The target was 2,5-diamino-6-ribosylamino-4(3H)-pyrimidinone 5'-phosphate reductase from Pezizomycotina.

Target sequence: MSRETLSFPPTSIPPLEPYLPLTSPSPSSKPHLTLTYATSLDASLSLAPGVRTTLSGPYSKSMTHYLRTRHNAILVGCTTALVDNPALNSRLGSITSLDQQPRPIILDPKGRWDFTEDSQVIRLAAEFKGKGPWVVTKRGGETKERGELLERVGGKFLVLETGEDGRFKWGDVLSVLGEQGVRSVMVEGGGEVINSLLIDPENRLVDSVIITIAPTWLGKGGVVVSPSRQQGQTSQLKLRDVSWQPHGEDVVLCGRILRS

Starting binder sequence: DIFFEILLEYIYYLIDNPDNYTVKELFKAYENVEERFQRLVRFANKILQEPGDEELLKRVEKEVKKAEKAMKELEEKIKKKQ

Backbone model:
Amino acid sequence: MSRETLSFPPTSIPPLEPYLPLTSPSPSSKPHLTLTYATSLDASLSLAPGVRTTLSGPYSKSMTHYLRTRHNAILVGCTTALVDNPALNSRLGSITSLDQQPRPIILDPKGRWDFTEDSQVIRLAAEFKGKGPWVVTKRGGETKERGELLERVGGKFLVLETGEDGRFKWGDVLSVLGEQGVRSVMVEGGGEVINSLLIDPENRLVDSVIITIAPTWLGKGGVVVSPSRQQGQTSQLKLRDVSWQPHGEDVVLCGRILRS
Amino acid sequence: DIFFEILLEYIYYLIDNPDNYTVKELFKAYENVEERFQRLVRFANKILQEPGDEELLKRVEKEVKKAEKAMKELEEKIKKKQ
Repeated sequence: MSRETLSFPPTSIPPLEPYLPLTSPSPSSKPHLTLTYATSLDASLSLAPGVRTTLSGPYSKSMTHYLRTRHNAILVGCTTALVDNPALNSRLGSITSLDQQPRPIILDPKGRWDFTEDSQVIRLAAEFKGKGPWVVTKRGGETKERGELLERVGGKFLVLETGEDGRFKWGDVLSVLGEQGVRSVMVEGGGEVINSLLIDPENRLVDSVIITIAPTWLGKGGVVVSPSRQQGQTSQLKLRDVSWQPHGEDVVLCGRILRS
Repeated sequence: DIFFEILLEYIYYLIDNPDNYTVKELFKAYENVEERFQRLVRFANKILQEPGDEELLKRVEKEVKKAEKAMKELEEKIKKKQ
């Protein structure tokens, strides 16, 4: 399995810097939110639901690990945690301290993530190669046994009320993370999480977007980033301050959504 | 307990590889080790409040003492490097 040490070219850092959280963020109520993912030409993340699909090359992999060191937390949905068993850490060779690792955040509104001590994020936290995860779940979604497992590796449950649709409101998610000291969050997936962040232009929670575009079509049937338009919506979400950075066969698109 | 074993391995990795780190980085690592140790001790104490397992109690006390000794050795390594 991968224990390879990654490096990210220092010359690649300045083009990303305008989109990254401030080094000394003001103590605001809202964390900086970066949305990042890799996609095909047809806006797909995967060949099929629940199927792990590799879209990005070595540059995007190293970039993702660099970005993880620039955010207090990285966030994925429960389906991604279940399907991918992700590491949610950085393997950059320049890392010499656990403090440089992000806090993994798993959104699990239904309490369905059945992690064990063998889950990769838990093992890495036990080995001081990553931080213990925080699991955001509904009242009753936490169990004593899993809570004790999390606490032994430095993680915990965060209980948050869901709406009538069984989902968290993003404002509430960011608020509870801010109360815990999180000033920046990078969202890496999955498709439902990404789409929910993009669905409402008036809900201006995303500050920066960093997308790797692979030169392939995955075709229909997979998970697609294409948020539904709200009834009567005539405007569309648009990136500002756009940068396009080719790297090998891929291109990285950076932009902003929010204005402060 | 596997988590005590993993903690102990990490402490000795730091002791055996001090030149991979600055003094400041080693102090940070020591703080992380100490915090993890306290979490594991708290969990162990909760388990031991249940009556009747003398062999488990002995094993836990041995693990705690091993970890404490290793932590003291790491602390001395850090002081020597200063």

All structures and effects on binding described here are computed estimates, and none was measured experimentally.

## Mutant 1: I2V/F43I

Carrying I2V/F43I, the binder formed a far weaker predicted interaction than the starting design. Binder Ile2 had only grazed target Glu117, whereas Phe43, on helix 2, had rested against target Glu148 and Arg152. The mutant could not be placed reliably, and the pairing left each substitution's share unresolved.

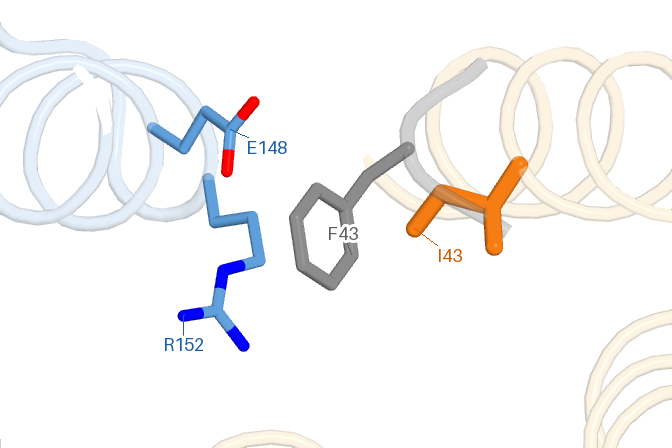
F43I overlaid on the earlier pose near target Glu148 and Arg152, with the old side chain gray, the new one orange and target residues blue. The close-ups each come from a single predicted structure, whose polar contacts are dashed; only those that persist from model to model count as bonds in the text.

## Mutant 2: D1W/F3R

Where D1W/F3R was made, predicted affinity fell sharply. Binder Asp1 had made marginal contact with target Arg152, while Phe3, on helix 1, had nestled among target Ala126, Leu149, Arg152 and Val153. No dependable complex emerged. A charged arginine plausibly suited this largely nonpolar patch poorly, although Trp1 may also have contributed.

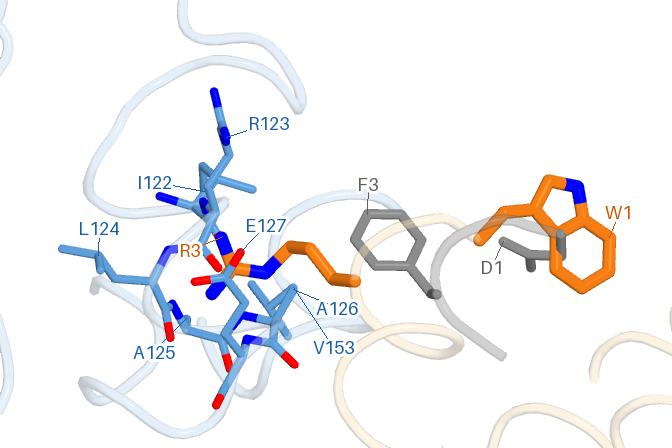
D1W/F3R overlaid on the earlier pose, with target residues including Ile122, Ala126 and Val153.

## Mutant 3: Y10Q/L40F

Against the target, the Y10Q/L40F mutant was predicted to perform far worse than the starting design. Binder Tyr10, on helix 1, had lain against target Phe128, and Leu40, on helix 2, against target Arg152. The binding mode became uncertain, perhaps through loss of the aromatic pairing, crowding at position 40, or both.

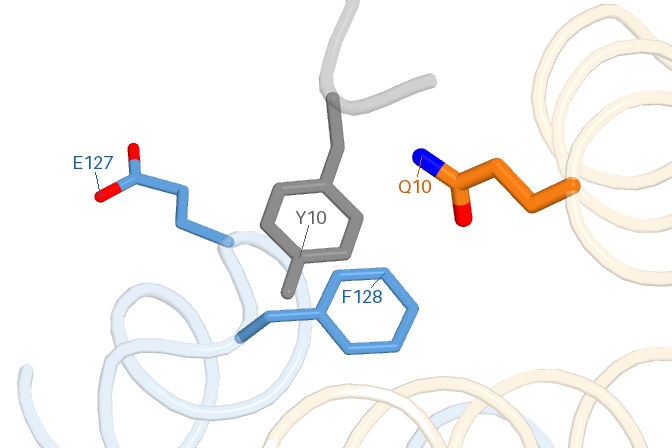
Y10Q overlaid on the earlier pose beside target Glu127 and Phe128.

## Mutant 4: K28E

With K28E applied, predicted binding was greatly reduced. Binder Lys28, on helix 2, had formed a salt bridge with target Asp99. The mutant had no well-defined position on the target, and the charge reversal presumably turned an attraction into a repulsion.

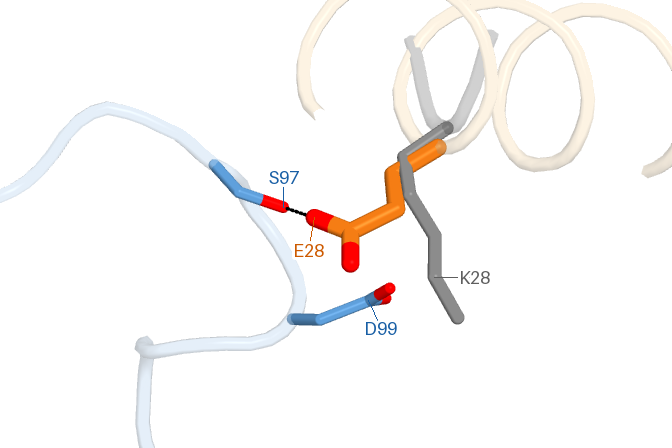
K28E with target Ser97 and Asp99.

## Mutant 5: F43V

Carrying F43V, the binder had a far weaker modelled interaction than the starting design and could not be docked convincingly. The ring of binder Phe43 had offered a broad face to target Glu148 and Arg152. Valine, short and branched near the backbone, probably could not cover the same surface.

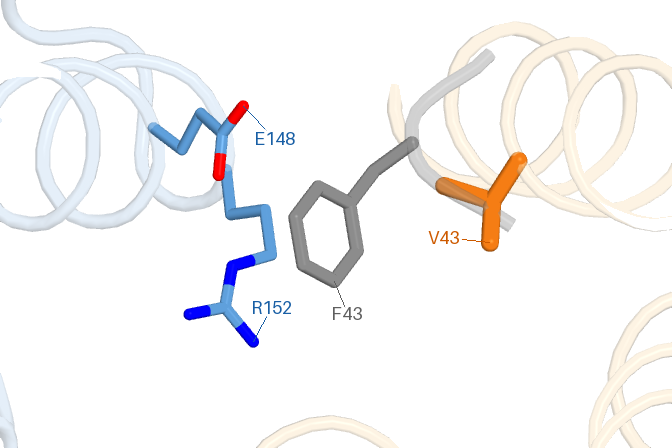
F43V overlaid on the earlier pose near target Glu148 and Arg152.

## Mutant 6: K28S/F43V

Where K28S/F43V was made, computed affinity dropped far below that of the starting design, and no reliable complex was obtained. The binder gave up both the lysine that paired with target Asp99 and the ring that met target Glu148 and Arg152. Because F43V alone had been severely damaging, this revealed little about serine at position 28.

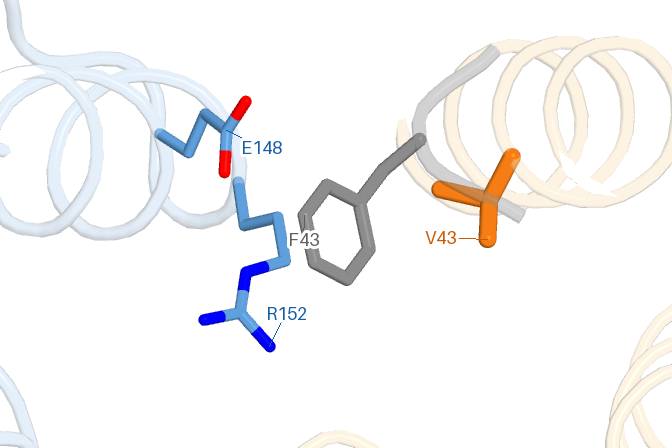
F43V from the double mutant, overlaid on the earlier pose near target Glu148 and Arg152.

## Mutant 7: I47E

Against the target, the I47E mutant was predicted to perform worse than the starting design. Binder Ile47, on helix 2, had made no persistent target contact. Glutamate gained a salt bridge with target Arg152, but elsewhere binder Asn32 lost contact with target Leu98. The new ion pair brought no net benefit, and the contacts did not clearly explain why.

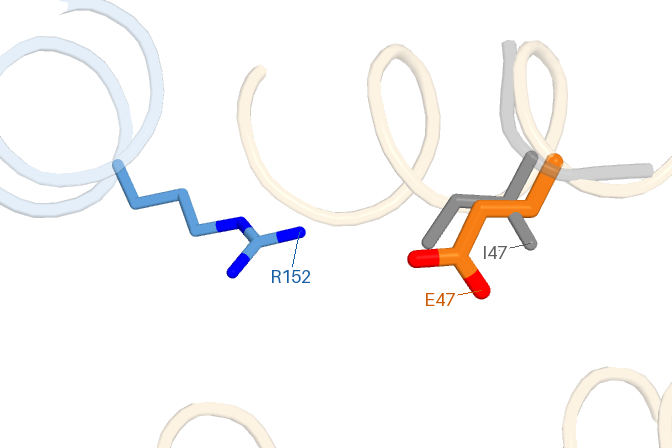
I47E with target Arg152.

## Mutant 8: F43I

With F43I applied alone, predicted binding was greatly reduced and the binder's placement became uncertain. This substitution was therefore sufficient to account for the result of mutant 1. Like valine, isoleucine kept the position hydrophobic, suggesting that the contact with target Glu148 and Arg152 depended on a flat aromatic side chain.

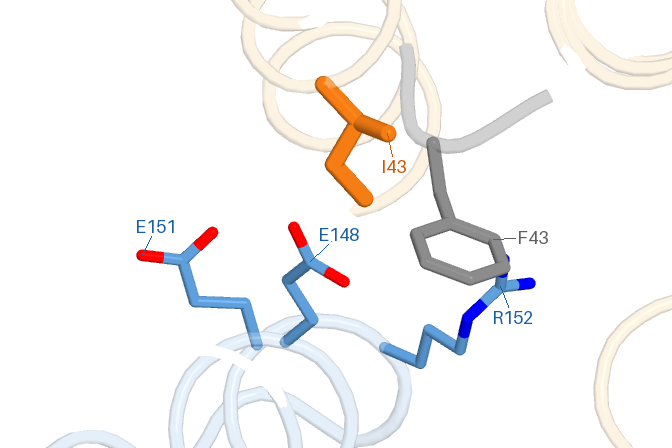
F43I with target Glu148, Glu151 and Arg152.

## Mutant 9: N32W

Carrying N32W, the binder formed a far weaker predicted interaction than the starting design. Binder Asn32, on helix 2, had sat against target Leu98 and Phe128, and no credible complex was found after its replacement. Although both neighbors were hydrophobic, the space beside them may have been unable to accommodate an indole ring.

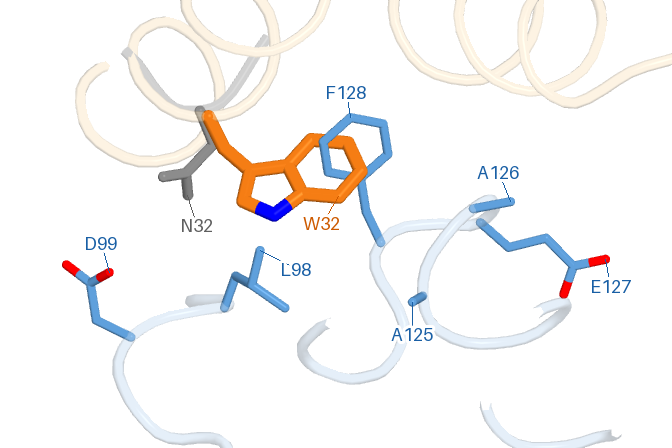
N32W overlaid on the earlier pose, with target residues including Leu98 and Phe128.

## Mutant 10: Y10D

Where Y10D was made, predicted affinity fell steeply and the binding mode was unresolved. Aspartate replaced the binder ring that had contacted target Phe128 with a short, charged group. Together with the glutamine in mutant 3, this suggested that position 10 needed an aromatic or similarly broad nonpolar surface.

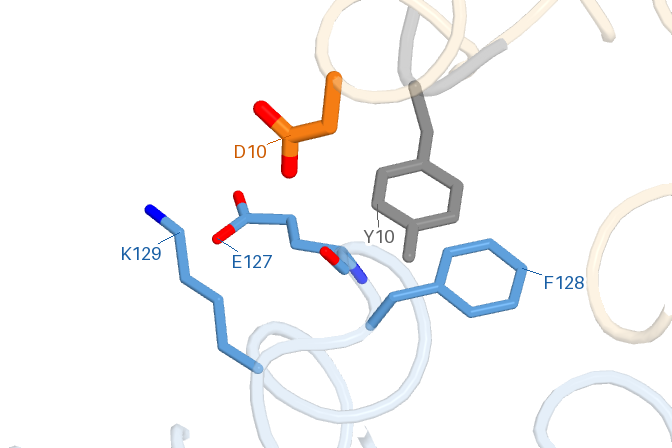
Y10D overlaid on the earlier pose near target Glu127, Phe128 and Lys129.

## Mutant 11: R36Y/F43D

Against the target, the R36Y/F43D mutant was predicted to perform far worse than the starting design, with no trustworthy placement. Binder Arg36, on helix 2, had hydrogen-bonded to the backbone of target Ala125, Ala126, Arg152 and Val153 while leaning on Phe128 and Val153. Tyrosine was unlikely to reproduce that network, and Asp43 put an acid in place of the ring beside target Glu148. Either change could have been responsible.

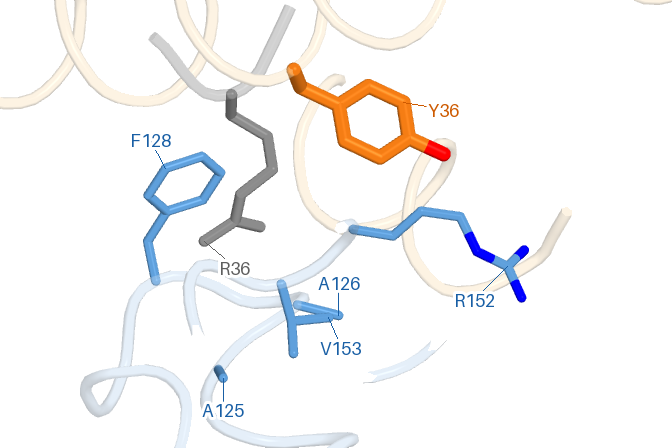
R36Y overlaid on the earlier pose among target Ala125, Ala126, Phe128, Arg152 and Val153.

## Mutant 12: F43W/K46R

With F43W/K46R applied, predicted binding was enhanced, and this mutant became the best design so far. On binder helix 2, Trp43 retained the contact with target Arg152 but not Glu148, while Arg46 preserved the lysine's salt bridge to Glu148. Elsewhere, binder Asp1 and Glu50 gained salt bridges with target Arg152 and Lys144, respectively, and binder Phe3 reached target Ile122. Binder Arg36 lost its hydrogen bond to the Arg152 backbone. The larger ring may have offered the target arginine a better surface, but neither substitution was tested alone.

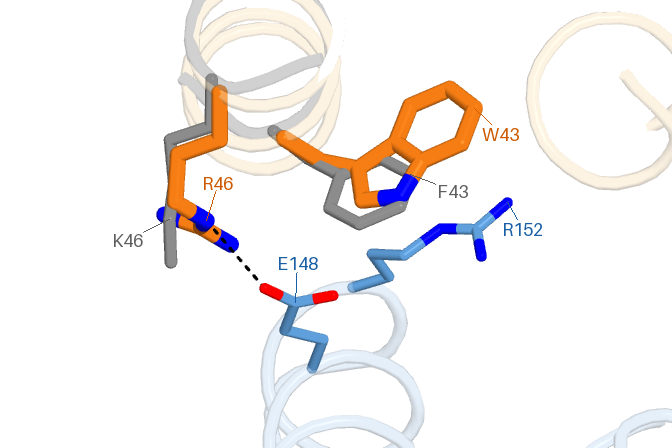
F43W/K46R with target Glu148 and Arg152.

## Mutant 13: R39N

Carrying R39N, the binder formed a predicted interaction that roughly matched that of the best design so far, and the substitution was not kept. On helix 2, Asn39 maintained the arginine's hydrogen bond to the backbone of target Glu151 but lost its contact with Gly154. Binder Arg36 regained its bond to the target Arg152 backbone. A neutral hydrogen-bond donor thus appeared adequate at position 39.

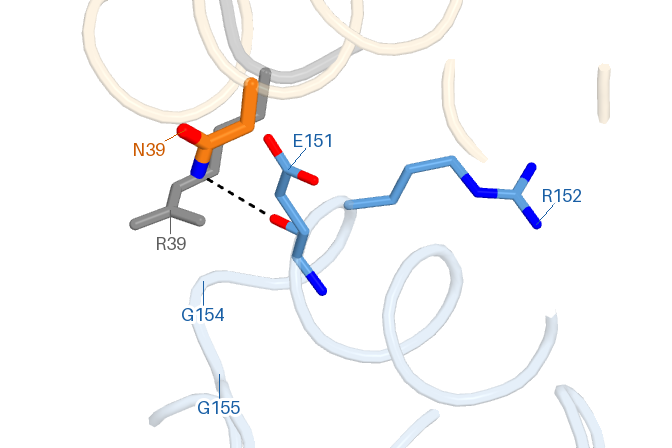
R39N with target Glu151, Arg152, Gly154 and Gly155.

## Mutant 14: K28E

Where K28E was made on the F43W/K46R background, predicted affinity declined. Binder Glu28 hydrogen-bonded to target Ser97, but it placed a negative charge near target Asp99, the lysine's former partner. The salt bridge from binder Glu50 to target Lys144 also disappeared. The penalty was milder than in mutant 4, possibly because the rest of the interface now held better.

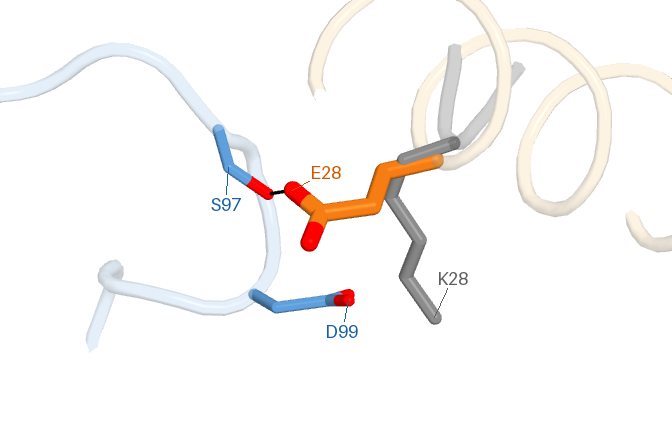
K28E on the F43W/K46R background, with target Ser97 and Asp99.

## Mutant 15: N32H

Against the target, the N32H mutant was predicted to perform far worse than the best design so far, and it could not be positioned reliably. Histidine, like tryptophan before it, introduced a rigid ring where binder Asn32 had fitted against target Leu98 and Phe128. The two results suggested a tight limit on size or shape.

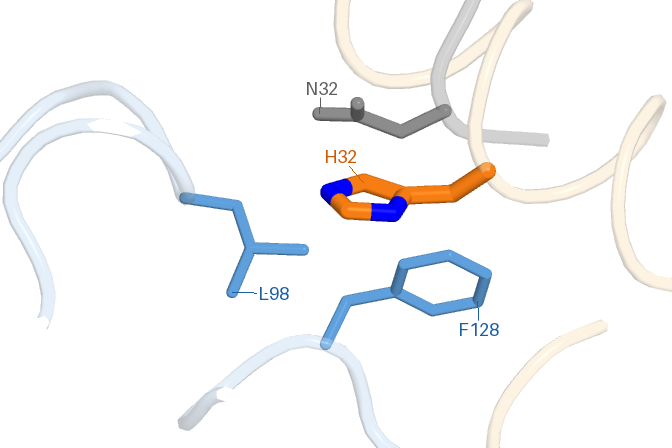
N32H overlaid on the earlier pose beside target Leu98 and Phe128.

## Mutant 16: E5D/Y21F

With E5D/Y21F applied, predicted binding was essentially maintained, and the pair was not carried forward. Neither binder position 5, on helix 1, nor position 21, in a loop, held a consistent target contact before or after the change, although Tyr21 had touched target Thr96 in the starting design. Both substitutions were conservative, which probably helped make them tolerable.

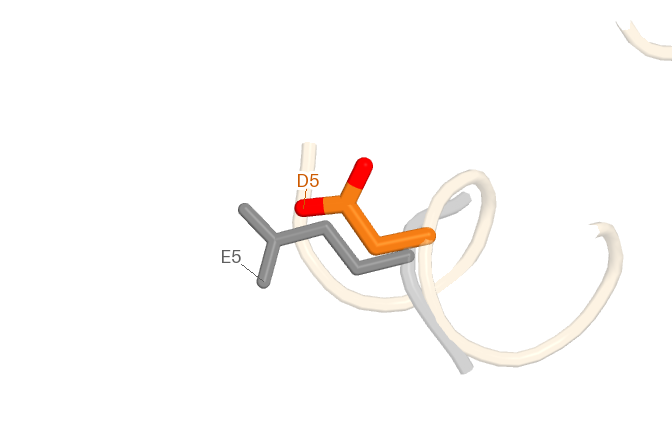
E5D, with no target residue close enough to be drawn.

## Mutant 17: I6K

Carrying I6K, the binder formed a stronger predicted interaction than the best design so far, and the substitution was kept. On helix 1, Lys6 preserved the isoleucine's packing against target Ala126 and Glu127 and added a salt bridge to Glu127. Its hydrocarbon stem presumably supplied the nonpolar contact while its amine complemented the acid. The gain came despite binder Asn32 losing contact with target Phe128 and binder Arg36 losing its bond to the target Ala126 backbone.

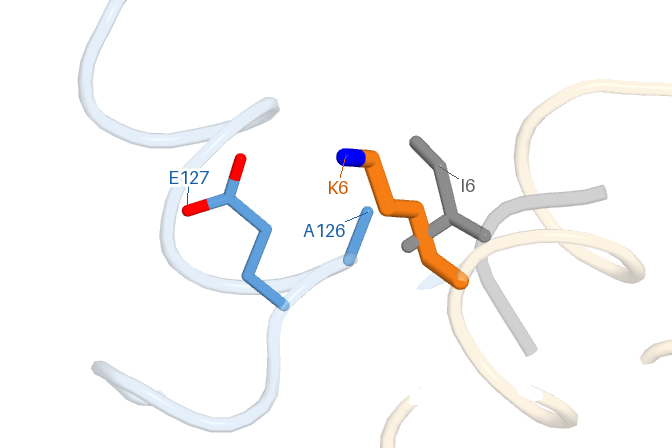
I6K with target Ala126 and Glu127.

## Final design and target preferences

The best design overall carried I6K/F43W/K46R. It was predicted to bind far better than the starting design, with a confidently modelled interface.

Final binder sequence: DIFFEKLLEYIYYLIDNPDNYTVKELFKAYENVEERFQRLVRWANRILQEPGDEELLKRVEKEVKKAEKAMKELEEKIKKKQ

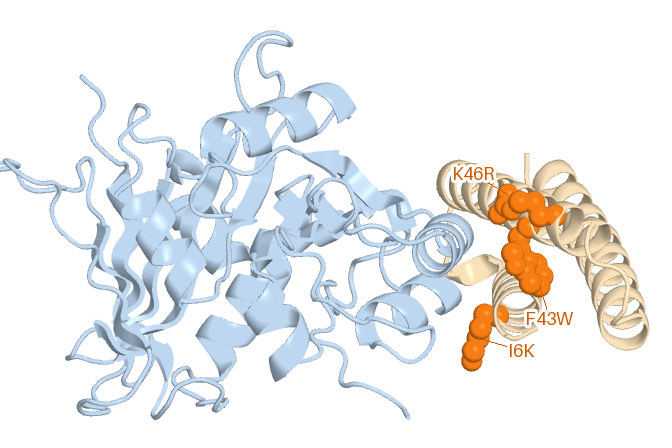
The final complex, with the target pale blue, the binder pale orange and side chains differing from the start as orange spheres.

The predictions favored aromatic binder side chains at position 43, against target Arg152, and at position 10, against target Phe128. They also favored positive charges facing the target's acids: Lys6 at Glu127, Lys28 at Asp99 and Arg46 at Glu148 and Glu151. Asparagine was preferred at position 32, beside target Leu98, while either arginine or asparagine served at position 39 to bond with the target backbone. Binder Phe3, in the patch around target Ile122, Ala126, Leu149 and Val153, and Arg36, bonded to the backbone of target Ala125 and Val153, appeared central, as Leu40 against target Arg152 may also have been. These three were changed only in double mutants, so their individual importance remained an inference.

The predictions disfavored branched aliphatic residues at binder position 43, rings at position 32 and acids at positions 10, 28 and 47. An added salt bridge was not sufficient in itself, and the favored substitutions were those that kept an existing interaction while extending it with a larger ring or a suitably placed positive charge.